The target is large ribosomal subunit protein uL18 from Silvanigrellales, possibly just one domain of it. The site is a face of beta strands and adjoining loops, where hydrophobic patches lie among polar and charged side chains.

Target sequence: MYRLINRKRIRQLRKMRFWRRRSSDLTKPRLCIFKSNRHIQAQVIDDVKGIVVACASSIEADMKSTGLRGKTMALKVGSLVAERAKNAGVSSVVFDRNGFTYHGRVQVLADSAREAGLQF

The starting design is a 93-residue helical minibinder: SDAEFRRYARRMRRRLRRRLRRAIRRLIRLLREGDSGLSDEDVNAILKMIQAVQDLLEMIQDMLDDEEGTQEEIQAIIDNIQMLLERIEEFLQ

Backbone model:
Amino acid sequence: MYRLINRKRIRQLRKMRFWRRRSSDLTKPRLCIFKSNRHIQAQVIDDVKGIVVACASSIEADMKSTGLRGKTMALKVGSLVAERAKNAGVSSVVFDRNGFTYHGRVQVLADSAREAGLQF
Amino acid sequence: SDAEFRRYARRMRRRLRRRLRRAIRRLIRLLREGDSGLSDEDVNAILKMIQAVQDLLEMIQDMLDDEEGTQEEIQAIIDNIQMLLERIEEFLQ
Repeated sequence: MYRLINRKRIRQLRKMRFWRRRSSDLTKPRLCIFKSNRHIQAQVIDDVKGIVVACASSIEADMKSTGLRGKTMALKVGSLVAERAKNAGVSSVVFDRNGFTYHGRVQVLADSAREAGLQF
Repeated sequence: SDAEFRRYARRMRRRLRRRLRRAIRRLIRLLREGDSGLSDEDVNAILKMIQAVQDLLEMIQDMLDDEEGTQEEIQAIIDNIQMLLERIEEFLQ
């Protein structure tokens, strides 16, 4: 009992410190976008809880089965990640600038997420 | 050089994939034992992160096979995977 409770508390504290060191603003979850020529992924990360609140990618089986590509797929991924974030209680995020290039498919994803109601 | 970076990225992808596989085996063992200390919410969070990592590992492989992506882009993906794996591993300690 004592050791299990203490270990969960230590894990919680490490979660909070780890995520805080990655972000200077921990009041809002972060929207992170990653891409390749073939694929695009968006993550909504809650640095306080230390989890991915919502994720959507073109690699998902349901998304692959659509046969969509390029900007049309980016639009779908953006609306999907926004829907998943809102279902998890997150409607306002901060755009994470690290490792991120804002143009083309990334911009389409972001615009789609905004149109689906994600504020940033 | 770019060739050196891509060799590093291939090594890192293999290493991160092995870490993910170990984490998945650990999760399965904990769930089978029934005394994991993980709530349903915790398990769902871990599974979301596992799926995100799996998809990013595939993305890196595609980028390396197609000789695409800047070093900054590939490194950002590697950094995100490392961060997510550390989080998953903390859940499973």

All structures and binding outcomes here are computed, and none comes from an assay. Edits always refer to the binder, and each mutant is built on and compared with the current lead, initially the starting design.

The first mutant is E68Q/F91I. The binder's loop residue Glu68 touches target Ser36 and hydrogen-bonds to Asn37, while Phe91 in helix 3 rests on target Ile51. Predicted binding is reduced. Gln68 keeps the hydrogen bonds but leaves target Ser36, and Ile91, perhaps too short, has no steady partner.

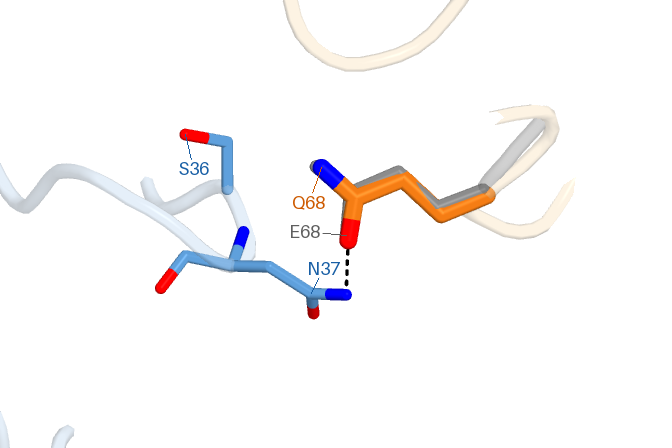
E68Q beside target Ser36 and Asn37, with the old side chain gray, the new one orange and target residues blue. Each close-up shows one of several predicted models, with close polar atoms joined by dashes; the description keeps to bonds found in a majority of the models.

In M59I/I77L, the binder's Met59 in helix 2 starts out against target Phe34, Lys35, Ser36, His39 and Ile40, and its Ile77 in helix 3 against Phe34. Predicted affinity rises, making this the current lead. Ile59 settles against target Lys35, Ser36, His39 and Ile59, while Leu77 adds target Phe100. Binder Asp62 gains a hydrogen bond to target Ser36. Both edits keep hydrophobic character, so better shape matching is a plausible reason.

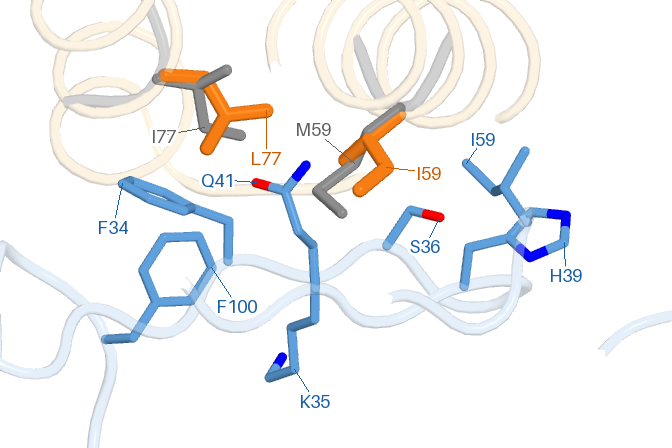
M59I and I77L with target Phe34, Lys35, Ser36, His39 and Phe100.

E4F/A76Y/N80F introduces aromatic rings. Binder Glu4 has no steady contact, Ala76 touches target Asn98, and Asn80 lies on target Phe34 while hydrogen-bonding to Gln43. This is predicted to destabilize the complex severely. Both new helix 3 rings reach target Phe34, but the Gln43 bond disappears and the binder shifts, suggesting crowding.

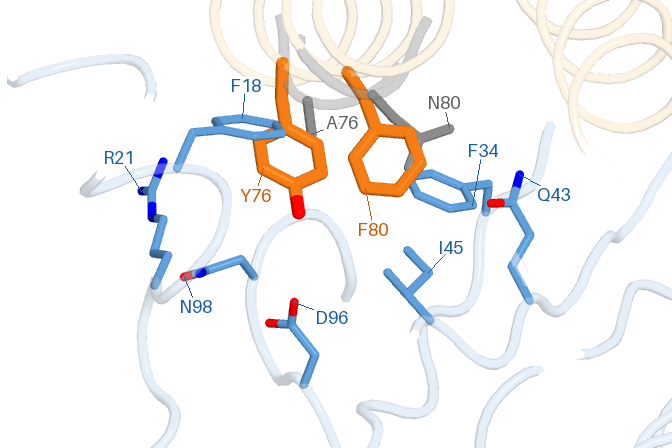
N80F and A76Y near target Phe34, Gln43, Ile45 and Asn98.

I59M/M83R replaces the binder's new Ile59, which sits by target Lys35, Ser36 and His39, and its Met83, which contacts target Trp19 and Ile45. Predicted affinity falls sharply. Met59 regains its earlier neighbors, but Arg83 gives up hydrophobic packing and approaches target Arg30, where like charges probably repel.

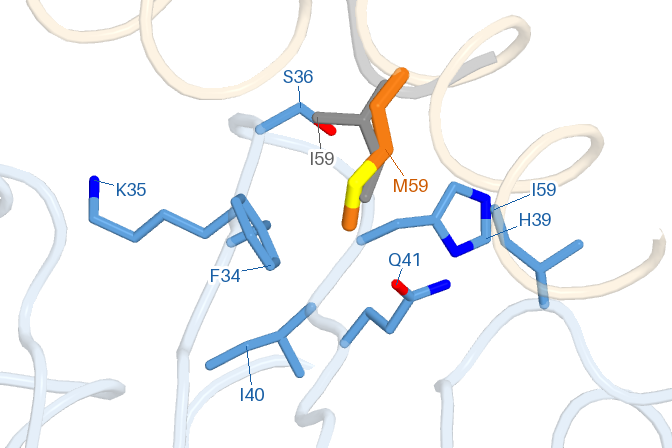
I59M among target Phe34, Lys35, Ser36, His39, Ile40 and Gln41.

With E4S/E58R/E73K, the binder loses glutamates: Glu4 is off the interface, Glu58 touches target Ile59, and Glu73 touches target Phe100. These edits are expected to hurt badly, and no reliable binding arrangement emerges. Added positive charge may suit this basic target poorly, though there are no contacts to confirm it.

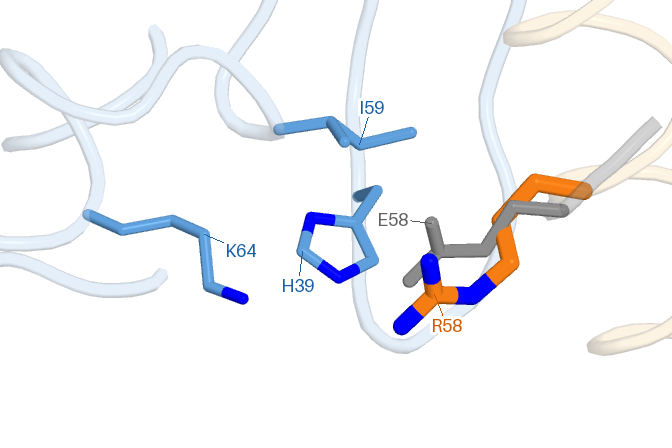
E58R with target His39, Ile59 and Lys64.

D62H/E73I/N80T alters binder Asp62, which hydrogen-bonds to target Ser36 and forms a salt bridge with Arg38. It also replaces Glu73, against target Phe100, and Asn80, bonded to target Gln43. Predicted binding is greatly reduced, with the binder's placement uncertain. Disturbing several polar anchors at once could be responsible.

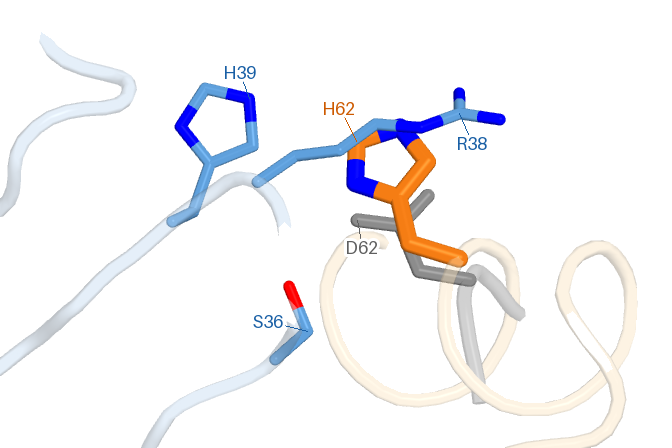
D62H with target Ser36, Arg38 and His39.

E4D/K48L changes the binder's noncontacting Glu4 and its helix 2 Lys48, which hydrogen-bonds to the backbone of target Val53. Predicted affinity falls steeply, and the complex cannot be modelled with confidence. Leucine's side chain cannot make that bond, but the cause remains unclear.

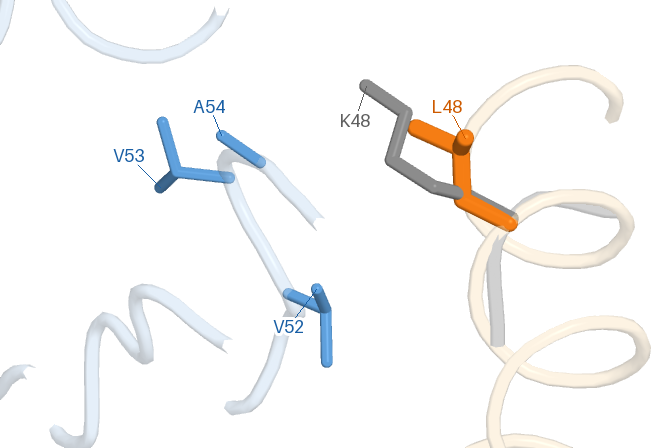
K48L, overlaid on the earlier pose, near target Val52, Val53 and Ala54.

Q51K/D55G/E73Q involves binder Gln51, with no steady partner, Asp55, which hydrogen-bonds to target Ser57 and touches Ile59, and Glu73, against target Phe100. It is predicted to stabilize the complex and becomes the current lead. Gln73 adds a hydrogen bond to the backbone of target Gly99, which its amide can donate and a carboxylate cannot. Lys51 and Gly55 make little contact, but binder Ile59 now reaches target Phe34. The new bond and the reseating may both contribute.

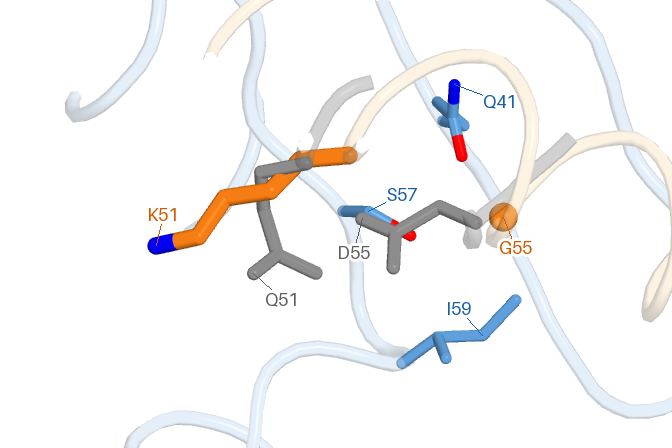
D55G and Q51K near target Gln41, Ser57 and Ile59.

Next comes L56I/E68L/Q73K. Binder Leu56 in helix 2 contacts target Phe34 and Gln41, while Glu68 and Gln73 hydrogen-bond to target Asn37 and Gly99, respectively. Predicted binding is much reduced. Both replacements at the polar positions lose those bonds, and Ile56 no longer touches target Gln41. Binder Asn80 also lets go of target Gln43, so the polar network seems broadly disrupted.

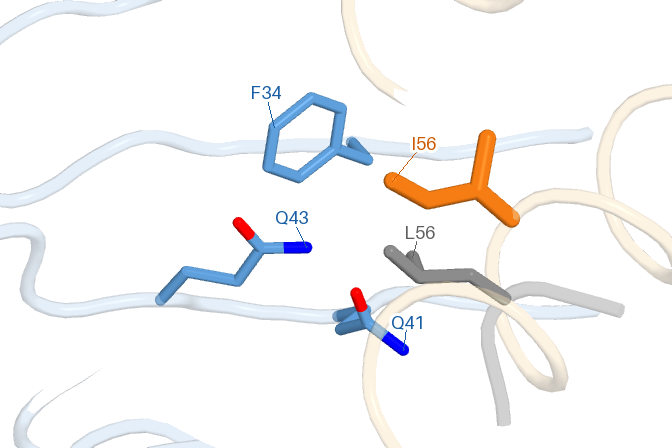
L56I with target Phe34, Gln41 and Gln43.

L56F/D79E/N80S again changes binder Leu56, against target Phe34 and Gln41, along with the noncontacting Asp79 and Asn80, the partner of target Gln43. The combination is expected to hurt. Phe56 extends to target Gln43, but Ser80 touches only target Phe18. Added ring contact apparently fails to offset the lost hydrogen bond and packing.

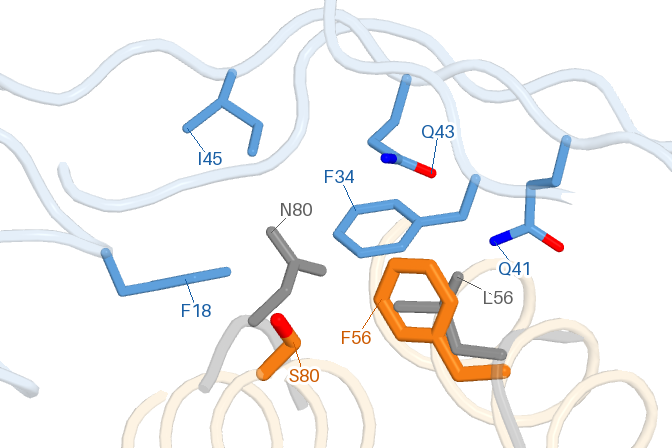
L56F and N80S near target Phe18, Phe34, Gln41 and Gln43.

In G55Y/I59V, binder Gly55 only grazes target Gln41 and Ile59, whereas the binder's own Ile59 lies against target Phe34, Lys35 and Ser36. Predicted affinity drops sharply, leaving no trustworthy pose. Tyrosine might crowd the interface or valine underfill it.

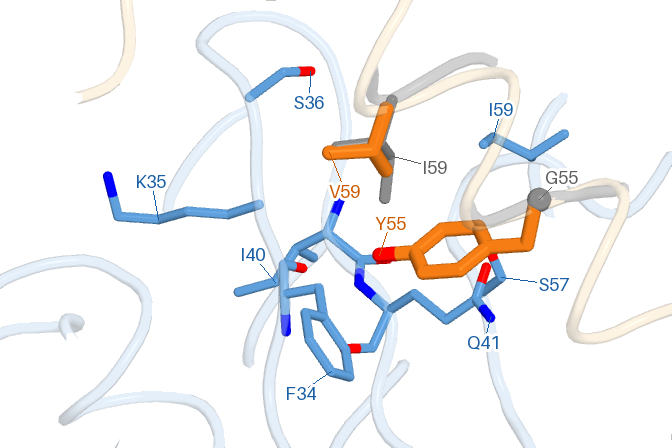
I59V and G55Y, overlaid on the earlier pose, with target Phe34, Ser36, Gln41 and Ile59.

A45S/M83E makes hydrophobic positions polar: binder Ala45 in helix 2 touches target Ile51, and Met83 touches target Ile45. The pair is predicted to destabilize the complex. Ser45 hardly meets target Ile51, and Glu83 turns to target Phe18 and Trp19. With either charge at binder position 83 the Ile45 contact is lost, suggesting a nonpolar preference.

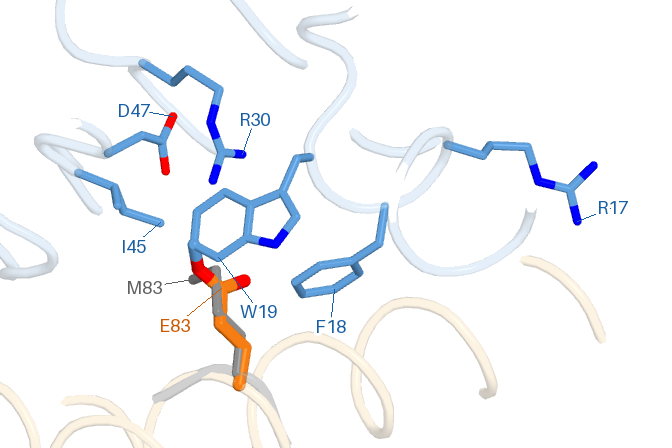
M83E among target Phe18, Trp19, Arg30 and Ile45.

E86V/R87D edits helix 3, where binder Glu86 has no steady contact and Arg87 rests against target Gly50. Predicted binding is strongly reduced, and no dependable docking is found. One possibility is that aspartate is too short or is repelled by nearby target Asp47.

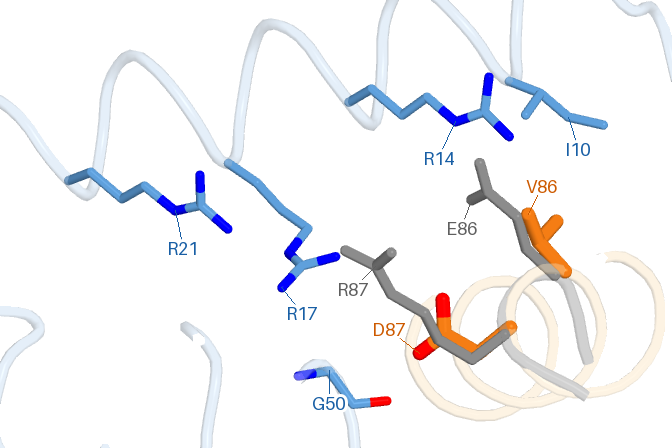
R87D and E86V, overlaid on the earlier pose, with target Arg14, Arg17 and Gly50.

G55D/L56Q/L77I replaces binder Gly55, which skims target Gln41 and Ile59, and Leu56 and Leu77, both on target Phe34. Predicted binding is essentially unchanged, so the current lead stays. Asp55 recovers the bond to target Ser57, Gln56 hydrogen-bonds to target Gln41 and Gln43, and Ile77 keeps its contact. Binder Ile59 slips off target Phe34, so gains and losses may cancel.

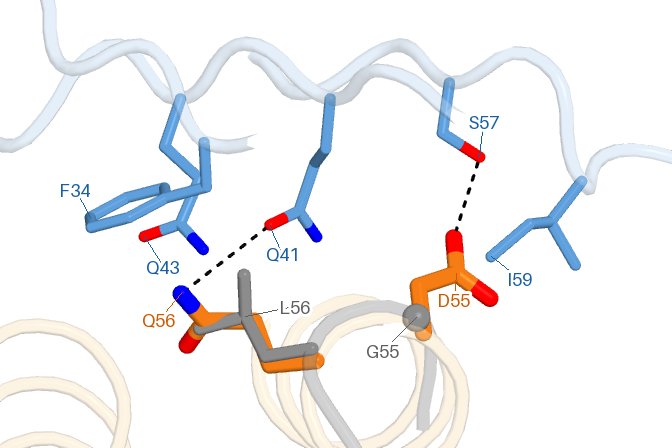
L56Q and G55D with target Phe34, Gln41, Gln43, Ser57 and Ile59.

E68S/N80M/R87F changes the binder's hydrogen-bond partners for target Asn37 and Gln43, plus Arg87 against target Gly50. Here predicted affinity falls. Ser68 scarcely reaches its old partner, Met80 contacts target Cys32, Phe34 and Ile45, and Phe87 stays on target Gly50. Extra hydrophobic contact again seems a poor exchange for the hydrogen bonds.

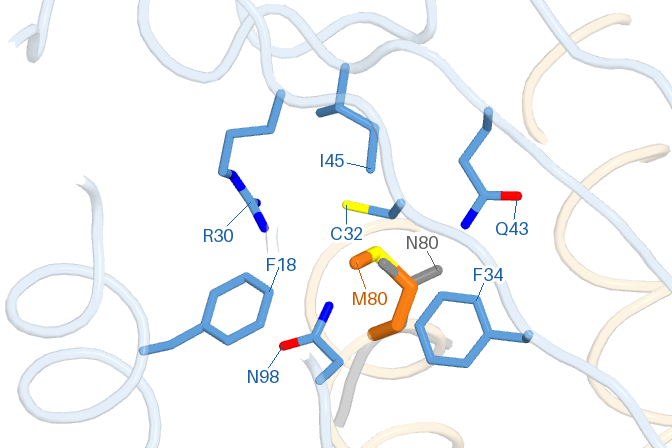
N80M near target Cys32, Phe34, Gln43 and Ile45.

For K48E/Q73H/A76P, the starting contacts are binder Lys48 and Gln73 bonding to the backbone at target Val53 and Gly99, and Ala76 brushing target Phe34 and Asn98. Predicted binding stays about the same, and the edits are not kept. Glu48 contacts target Val52 and Ala54 and bonds to the Cys55 backbone, perhaps compensating for His73 and Pro76, which have no steady partners.

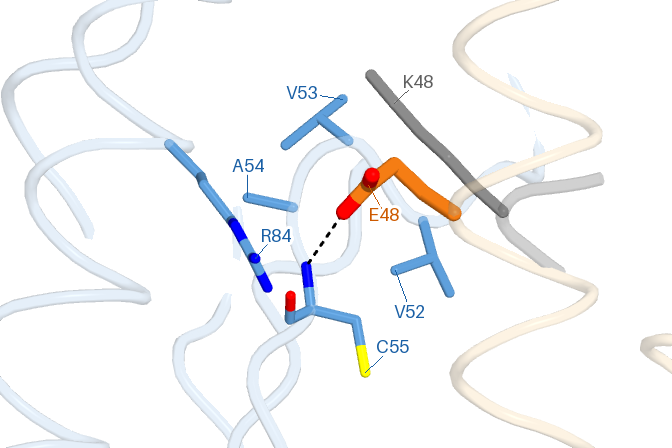
K48E with target Val52, Val53, Ala54, Cys55 and Arg84.

K48I/L56D replaces binder Lys48, bonded to the target's Val53 backbone, and Leu56, against target Phe34 and Gln41. Predicted binding is improved, and this becomes the current lead. Ile48 lies on target Val52, and Asp56 hydrogen-bonds to target Gln41 and Gln43, whose amides suit a carboxylate. As the binder shifts, its Lys51 gains a bond to the target's Cys55 backbone and a salt bridge with Glu60. These polar links plausibly help, though neither edit is isolated, and the contacts do not explain why the mutant containing K48L fared so differently.

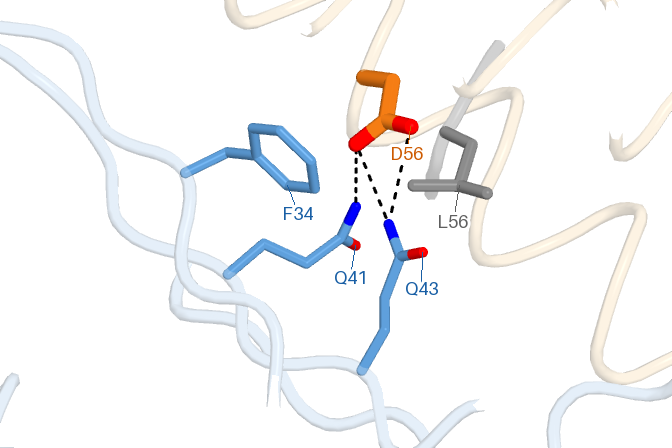
L56D beside target Phe34, Gln41 and Gln43.

M49P/A52Y/E58I lies entirely in helix 2. Binder Met49 covers target Ile51 and Val52, Ala52 touches target Gln43 and bonds through its backbone to Gln41, and Glu58 meets target Ile59. This is predicted to destabilize the complex greatly. Tyr52 gains contacts, including a hydrogen bond to target Glu60, and Ile58 keeps its partner. However, Pro49 loses most of its packing and may distort the helix, while binder Lys51 leaves target Cys55.

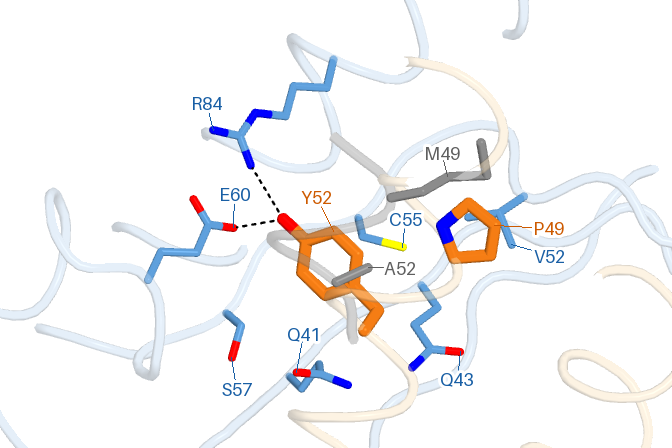
A52Y and M49P near target Gln41, Val52, Cys55, Ser57 and Glu60.

D62M/D66Q/R87Q removes binder charges. Asp62 bonds to target Ser36 and touches Arg38, while Asp66 and Arg87 form salt bridges with target Arg38 and Asp47, respectively. The edits are expected to hurt. Met62 touches target Ser36 and His39, Gln66 has no steady partner, and Gln87 keeps only target Gly50. The lost salt bridges and hydrogen bond are likely causes.

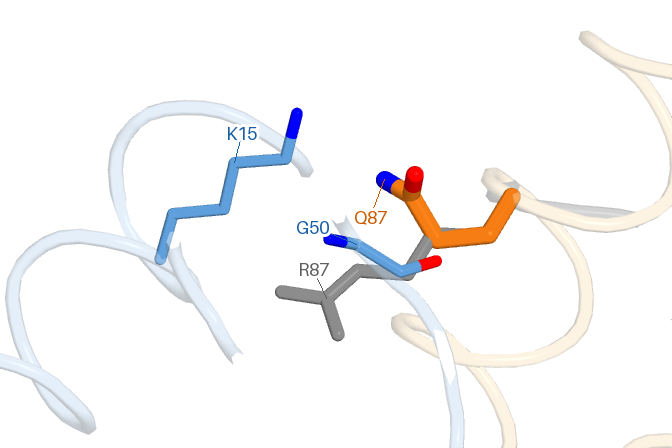
R87Q with target Lys15 and Gly50.

The best design overall carries K48I/Q51K/D55G/L56D/M59I/E73Q/I77L. Its interface is modelled with confidence, and its predicted binding is far better than that of the starting design.

Final sequence: SDAEFRRYARRMRRRLRRRLRRAIRRLIRLLREGDSGLSDEDVNAILIMIKAVQGDLEIIQDMLDDEEGTQEQIQALIDNIQMLLERIEEFLQ

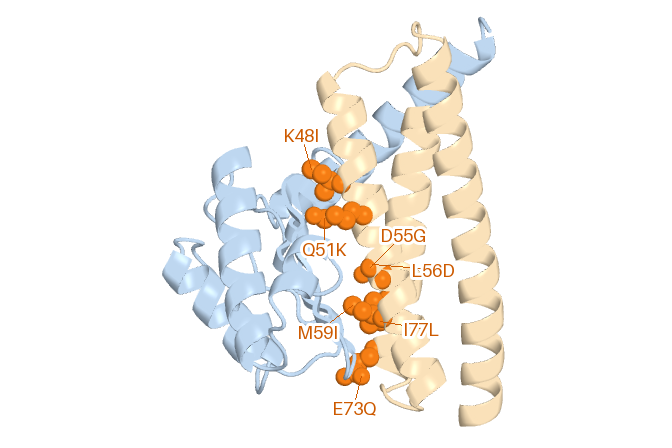
The whole final complex, with the target pale blue, the binder pale orange and changed side chains as orange spheres.

The predictions favor moderate-sized hydrophobic side chains interleaved with well-matched polar ones, although every mutant combines edits, so individual preferences are inferred. Binder Ile59 and Leu77 cover target Phe34, and Met83 covers target Ile45. Binder Ala45, Ile48, Met49, Leu84 and Phe91 share the target's Ile51/Val52 patch.

Target Gln41 and Gln43 appear to want hydrogen-bond partners, supplied by binder Asp56 and, for Gln43, Asn80. The target's Ser36 to Arg38 stretch suits the acidic binder residues Asp62, Asp66 and Glu68. Binder Lys51 and Arg87 pair with target Glu60 and Asp47, and Gln73 donates to the target's Gly99 backbone, though that bond may be expendable.

The predictions argue against replacing binder Asn80, charging position 83, neutralizing the salt bridges or putting proline at 49. Large rings at binder positions 52, 55, 56, 76 and 80 appear only in mutants with lower predicted affinity, even where they add contacts.